# Designing a minibinder for a Brevibacillus isomerase

How can a binder cover oily side chains without stranding the polar groups beside them? That is the problem on this largely helical surface of Brevibacillus N-(5'-phosphoribosyl)anthranilate isomerase, where leucines and phenylalanines lie among glutamines, glutamates and serines.

Target sequence: MTKIKICGVKRIETLRVLTEWGVDYAGFVFAPSKRQVSAGEAGELLRAVPGHPPAVGVFVNPSLQELEEVLQEARLSVIQLHGQESAAFCQQVRELFSLPVWKALAVGRDGERSDRRAEMEPYLAVADGLLFDTYDPSLAGGTGKRFSWEQIPQLKQWSAPLPCIVAGGIHAGNVGELVDTYQPAVIDVSSGVETAGEKDTEKIRELVERVREYDGGKNGTAAGA

Starting 80-residue minibinder: MEELERQAEQLMSIVRKVRARELSSISQLSEEDQAILRRLGFKDSSSSSSSTPESFLKRVRRLLLRYMIRLQKARRAAAQ

All structures and binding effects here are computed, not measured. Every swap is in the binder, and each variant is made from and compared with the parent, the best design so far.

## Helices 1 and 3

Q: The starting design has no reliable placement, so its R19, in helix 1, has no known partner. Does R19→K retain, exceed or fall short of its predicted binding?

A: It exceeds it and becomes the parent. K19 only grazes target S98, too little to explain the gain.

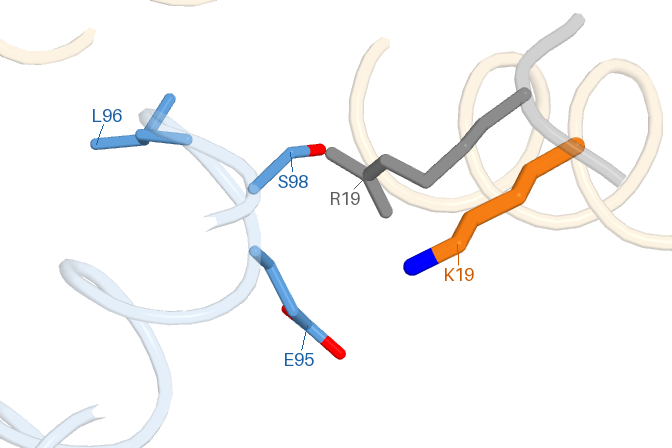
R19→K with target E95, L96 and S98, showing the old side chain in gray, the new in orange and target residues in blue. These views use one predicted model apiece and draw its polar contacts as dashes; the text counts only contacts that most of the models share.

Q: Binder I69, in helix 3, rests against target L64 and Q65. Is I69→T a help, a hindrance or neither for predicted binding?

A: A major hindrance. The binder loses its defined position, probably because small, polar threonine covers the target leucine poorly.

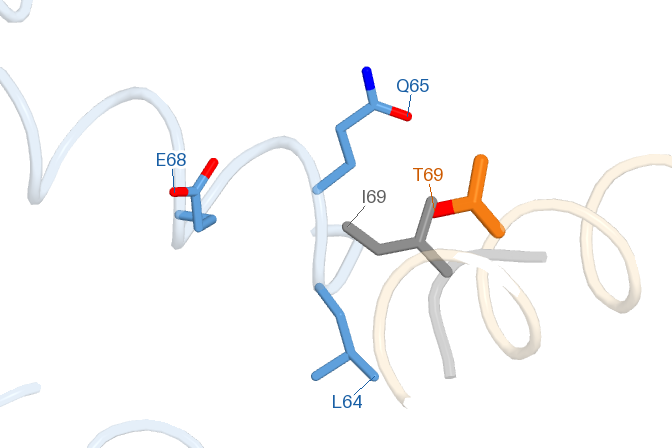
I69→T with target L64, Q65 and E68.

Q: Binder K19 skims target S98, while M68 in helix 3 lies against target L64, Q92 and L96. Are K19→L and M68→V together predicted to make the binder stick better?

A: No, much worse, with no dependable placement. Short, branched valine may lack methionine's reach, but either swap could be responsible.

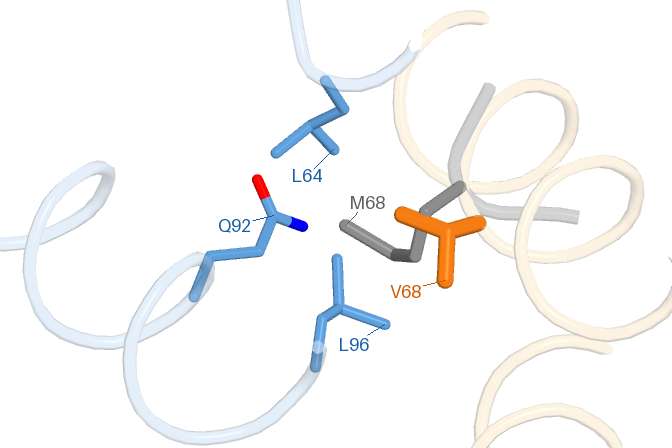
M68→V with target L64, Q92 and L96.

Q: The binder's own L64, in helix 3, leans on target L96. How does L64→N compare with the parent in predicted binding?

A: It falls far short, and its position becomes uncertain. A polar amide probably makes a poor neighbor for the target leucine.

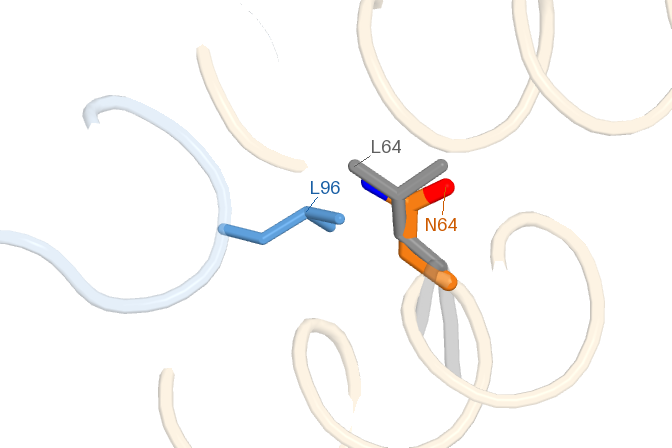
Binder L64→N with target L96.

Q: Binder A8, in helix 1, makes no lasting target contact. What is the computed verdict on A8→F?

A: A large hindrance. No trustworthy arrangement emerges; the bulky ring may crowd the binder's helices or the interface.

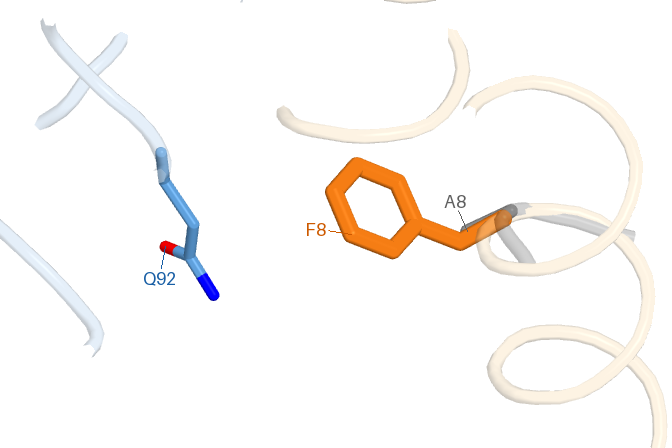
A8→F laid onto the earlier design's pose, with target Q92.

Q: Binder I69 still meets target L64 and Q65. Should I69→Q be expected to improve binding?

A: No, it is predicted to be far worse, with no settled placement. Both polar replacements fare badly, suggesting that this position needs a hydrophobic surface.

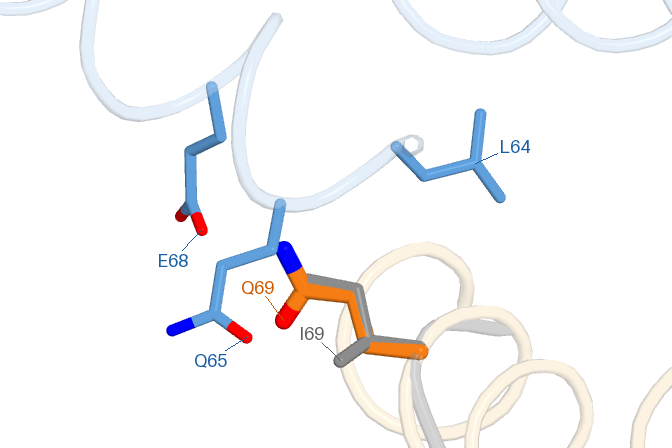
I69→Q laid onto the earlier design's pose, with target L64, Q65 and E68.

Q: Binder Q72, in helix 3, contacts target S63 and L64 and hydrogen-bonds to that leucine's backbone. Does Q72→Y retain, exceed or fall short of the parent's modelled binding?

A: It falls far short and cannot be placed reliably. A rigid, bulky ring probably cannot reproduce glutamine's close approach to the backbone.

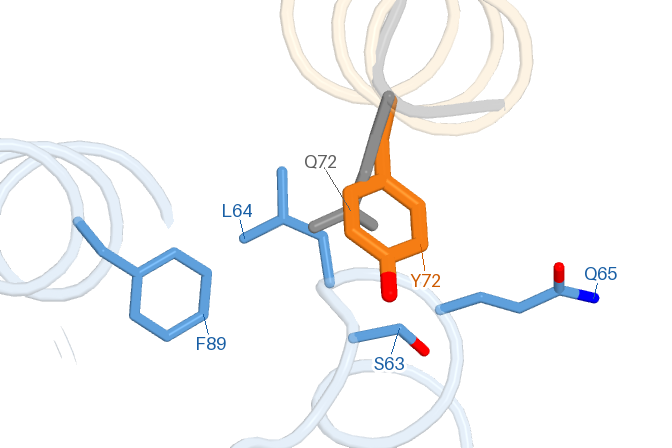
Q72→Y laid onto the earlier design's pose, with target S63, L64, Q65 and F89.

## Helix 3 and its neighbors

Q: Binder L64 sits against target L96. Does L64→A help predicted binding, hinder it or neither?

A: It helps greatly and gives the new parent. A64 only brushes target L96, but binder M12 now rests on that leucine. A small nonpolar side chain may let helix 1 settle closer, without asparagine's extra bulk and polarity.

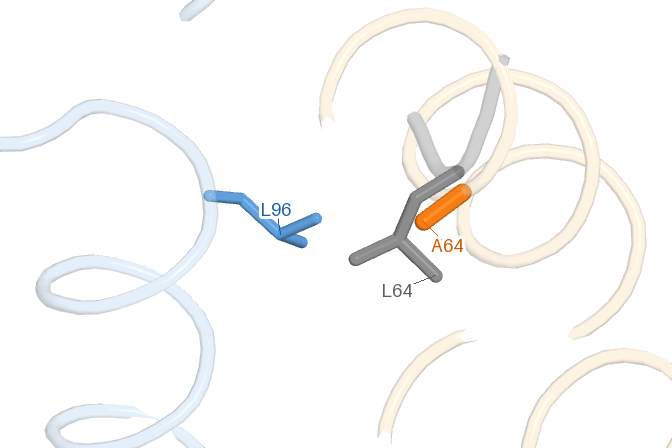
Binder L64→A with target L96.

Q: In this parent, binder M68 presses against target Q92 and L96. Does M68→R make the modelled binder stick better?

A: No, much worse. R68 keeps the contact with target L96 but loses Q92. Arginine has reach, but its charged tip probably suits this partly oily spot poorly.

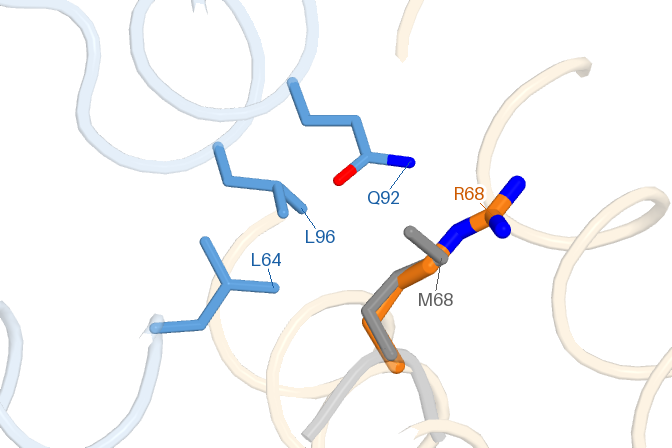
M68→R with target L64, Q92 and L96.

Q: Binder K73, in helix 3, hydrogen-bonds to target Q65. Where does K73→N leave predicted binding relative to the parent?

A: About level, so the parent stays. The shorter N73 hardly reaches target Q65, suggesting that the hydrogen bond contributes little.

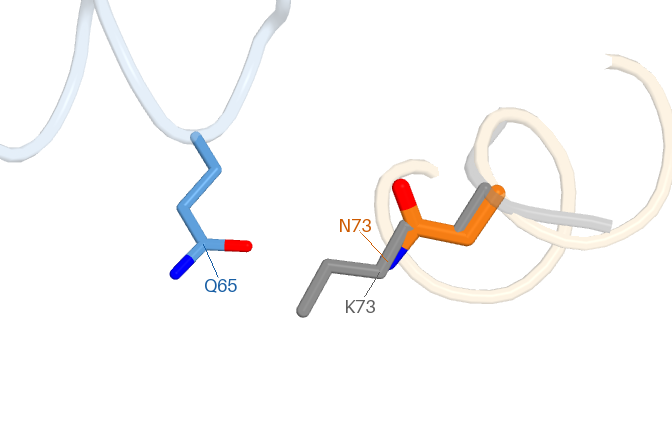
K73→N with target Q65.

Q: Binder R61, in helix 3, lies along target L96 and hydrogen-bonds to target S98. Is R61→N a help, a hindrance or neither in the prediction?

A: A hindrance. N61 still meets target L96 but loses the bond to S98, probably because asparagine is too short to serve both.

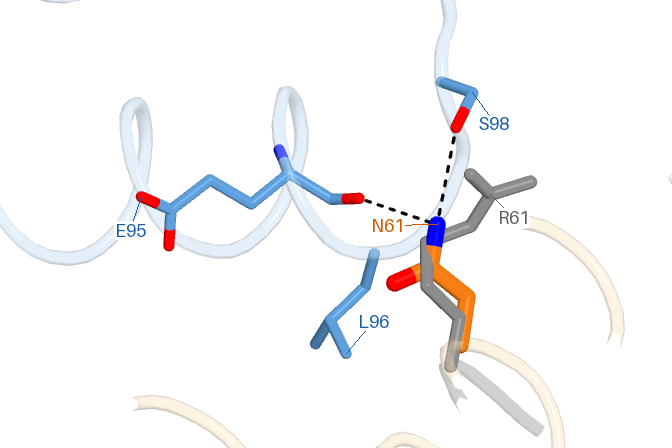
R61→N with target E95, L96 and S98.

Q: In helix 3, binder R62 has no persistent target partner, while Q72 contacts target S63 and L64 and bonds to the latter's backbone. Are R62→Q and Q72→E together expected to improve binding?

A: Yes, and both enter the parent. Q62 remains without a partner, E72 keeps glutamine's contacts, and binder I69 gains contact with target E68. Glutamate has a similar shape and may accept a backbone hydrogen bond well, but neither swap can be credited alone.

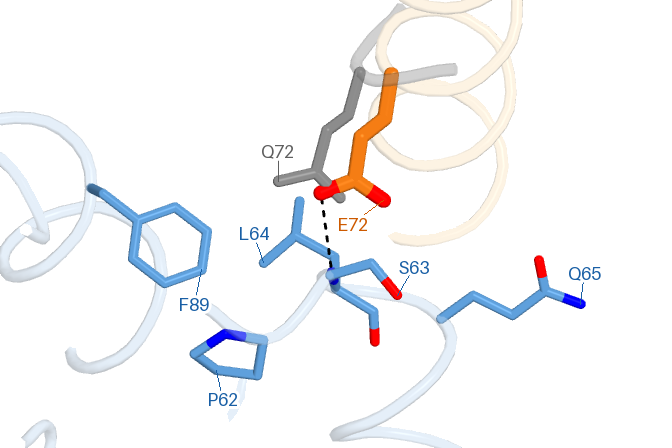
Q72→E with target P62, S63, L64, Q65 and F89.

## The periphery of the interface

Q: Neither binder A8 nor P53, in helix 3, touches the target consistently. With A8→F and P53→A, is the parent's predicted binding retained, exceeded or reduced?

A: It is greatly reduced, and the placement becomes unreliable. Phenylalanine is the likelier cause, given its earlier result alone, though P53→A may contribute.

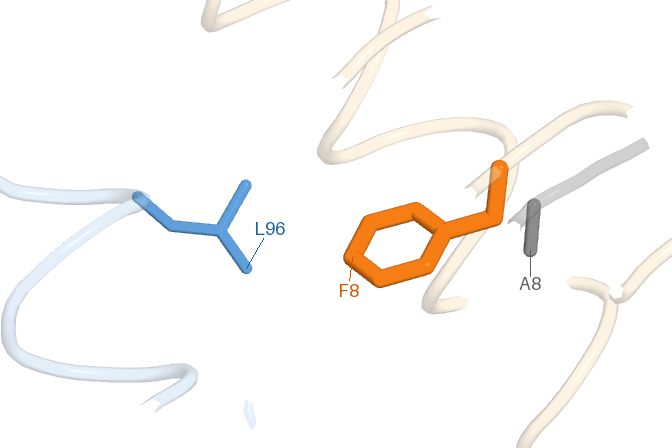
A8→F with target L96.

Q: Binder S49, in a loop, has no regular target contact. What is the computed verdict on S49→G?

A: Neither help nor hindrance, and the parent is kept. G49 also lacks a partner, so the added flexibility probably matters little to the interface.

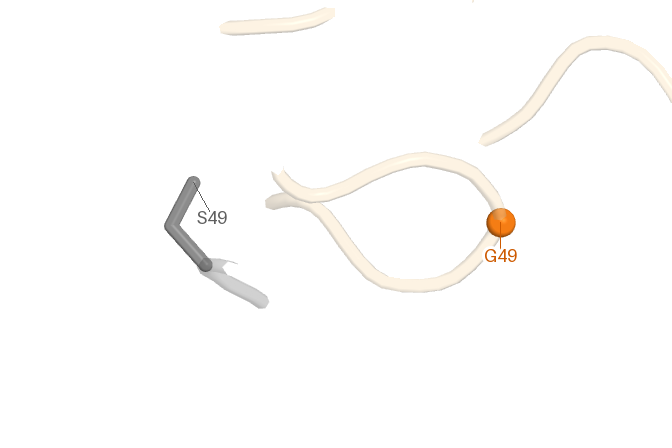
S49→G with the old binder laid onto the new pose and no target residue close enough to draw.

Q: Binder A8 and the loop residue S27 both lack stable target contacts. Are A8→F and S27→E together predicted to make the binder stick better?

A: No, far worse, with no clear position on the target. Every variant carrying F8 suffers, which points to its bulk and leaves the effect of S27→E unknown.

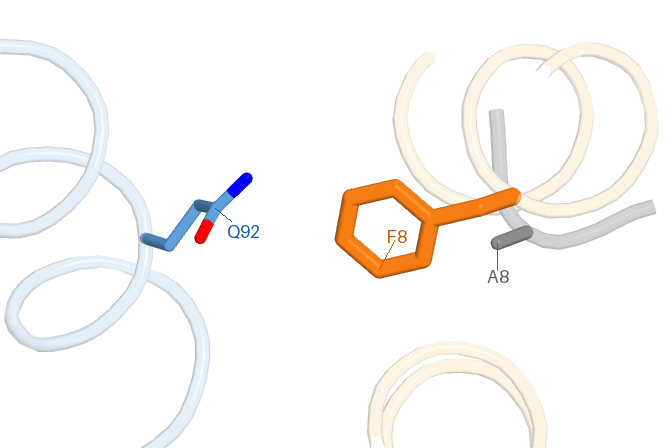
A8→F with target Q92.

Q: Binder K73 hydrogen-bonds to target Q65. Does K73→R retain, exceed or fall short of the parent's predicted binding?

A: It roughly retains it, and the parent stands. R73 makes the bond too. Together with the asparagine result, this suggests a tolerant position.

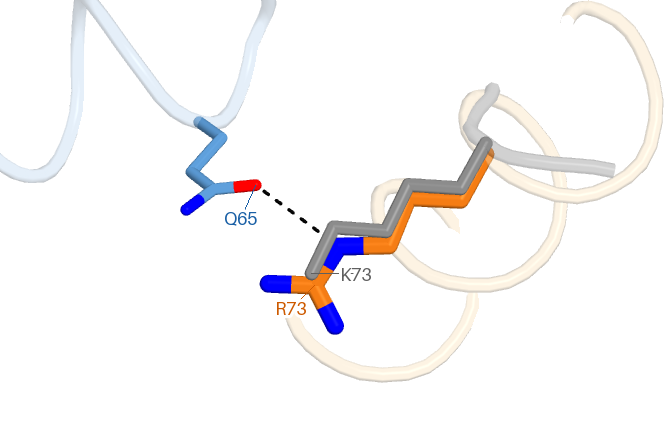
K73→R with target Q65.

## What this target wants

The best design carries R19→K, R62→Q, L64→A and Q72→E. Its predicted binding is far better than the start's, and its interface is modelled with confidence.

Final sequence: MEELERQAEQLMSIVRKVKARELSSISQLSEEDQAILRRLGFKDSSSSSSSTPESFLKRVRQLALRYMIRLEKARRAAAQ

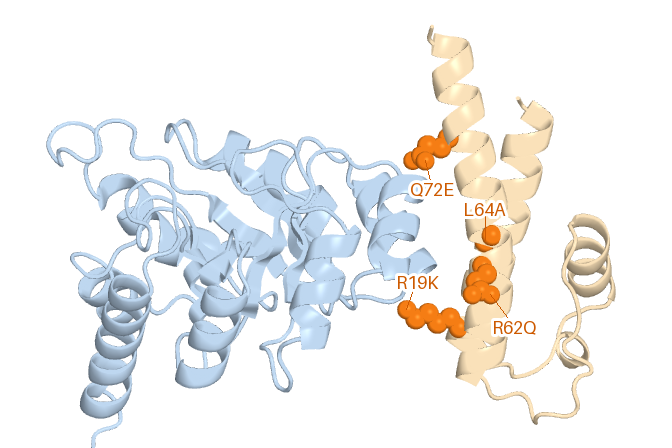
The final complex, with the target pale blue, the binder pale orange and side chains that differ from the start as orange spheres.

The predictions favor a hydrophobic center on helix 3. Binder M68 covers target L64, Q92 and L96, while binder I69 meets target L64, Q65 and E68. Binder L65 lies against target E68, L96 and F97, and M12 from helix 1 against target E95 and L96, though neither is varied here.

Around that center, the modelled interface uses long polar side chains. Binder R61 hydrogen-bonds to target S98 and the backbone of target L96, and E72 to the backbone of target L64. Binder R16, also untested, forms a salt bridge with target E95. Position 73 accepts lysine, arginine or asparagine, and lysine is preferred to arginine at 19 for unclear reasons.

The predictions also favor alanine at binder positions 8 and 64. They argue against phenylalanine at 8, tyrosine at 72, asparagine at 61 or 64, arginine at 68, and polar replacements for I69.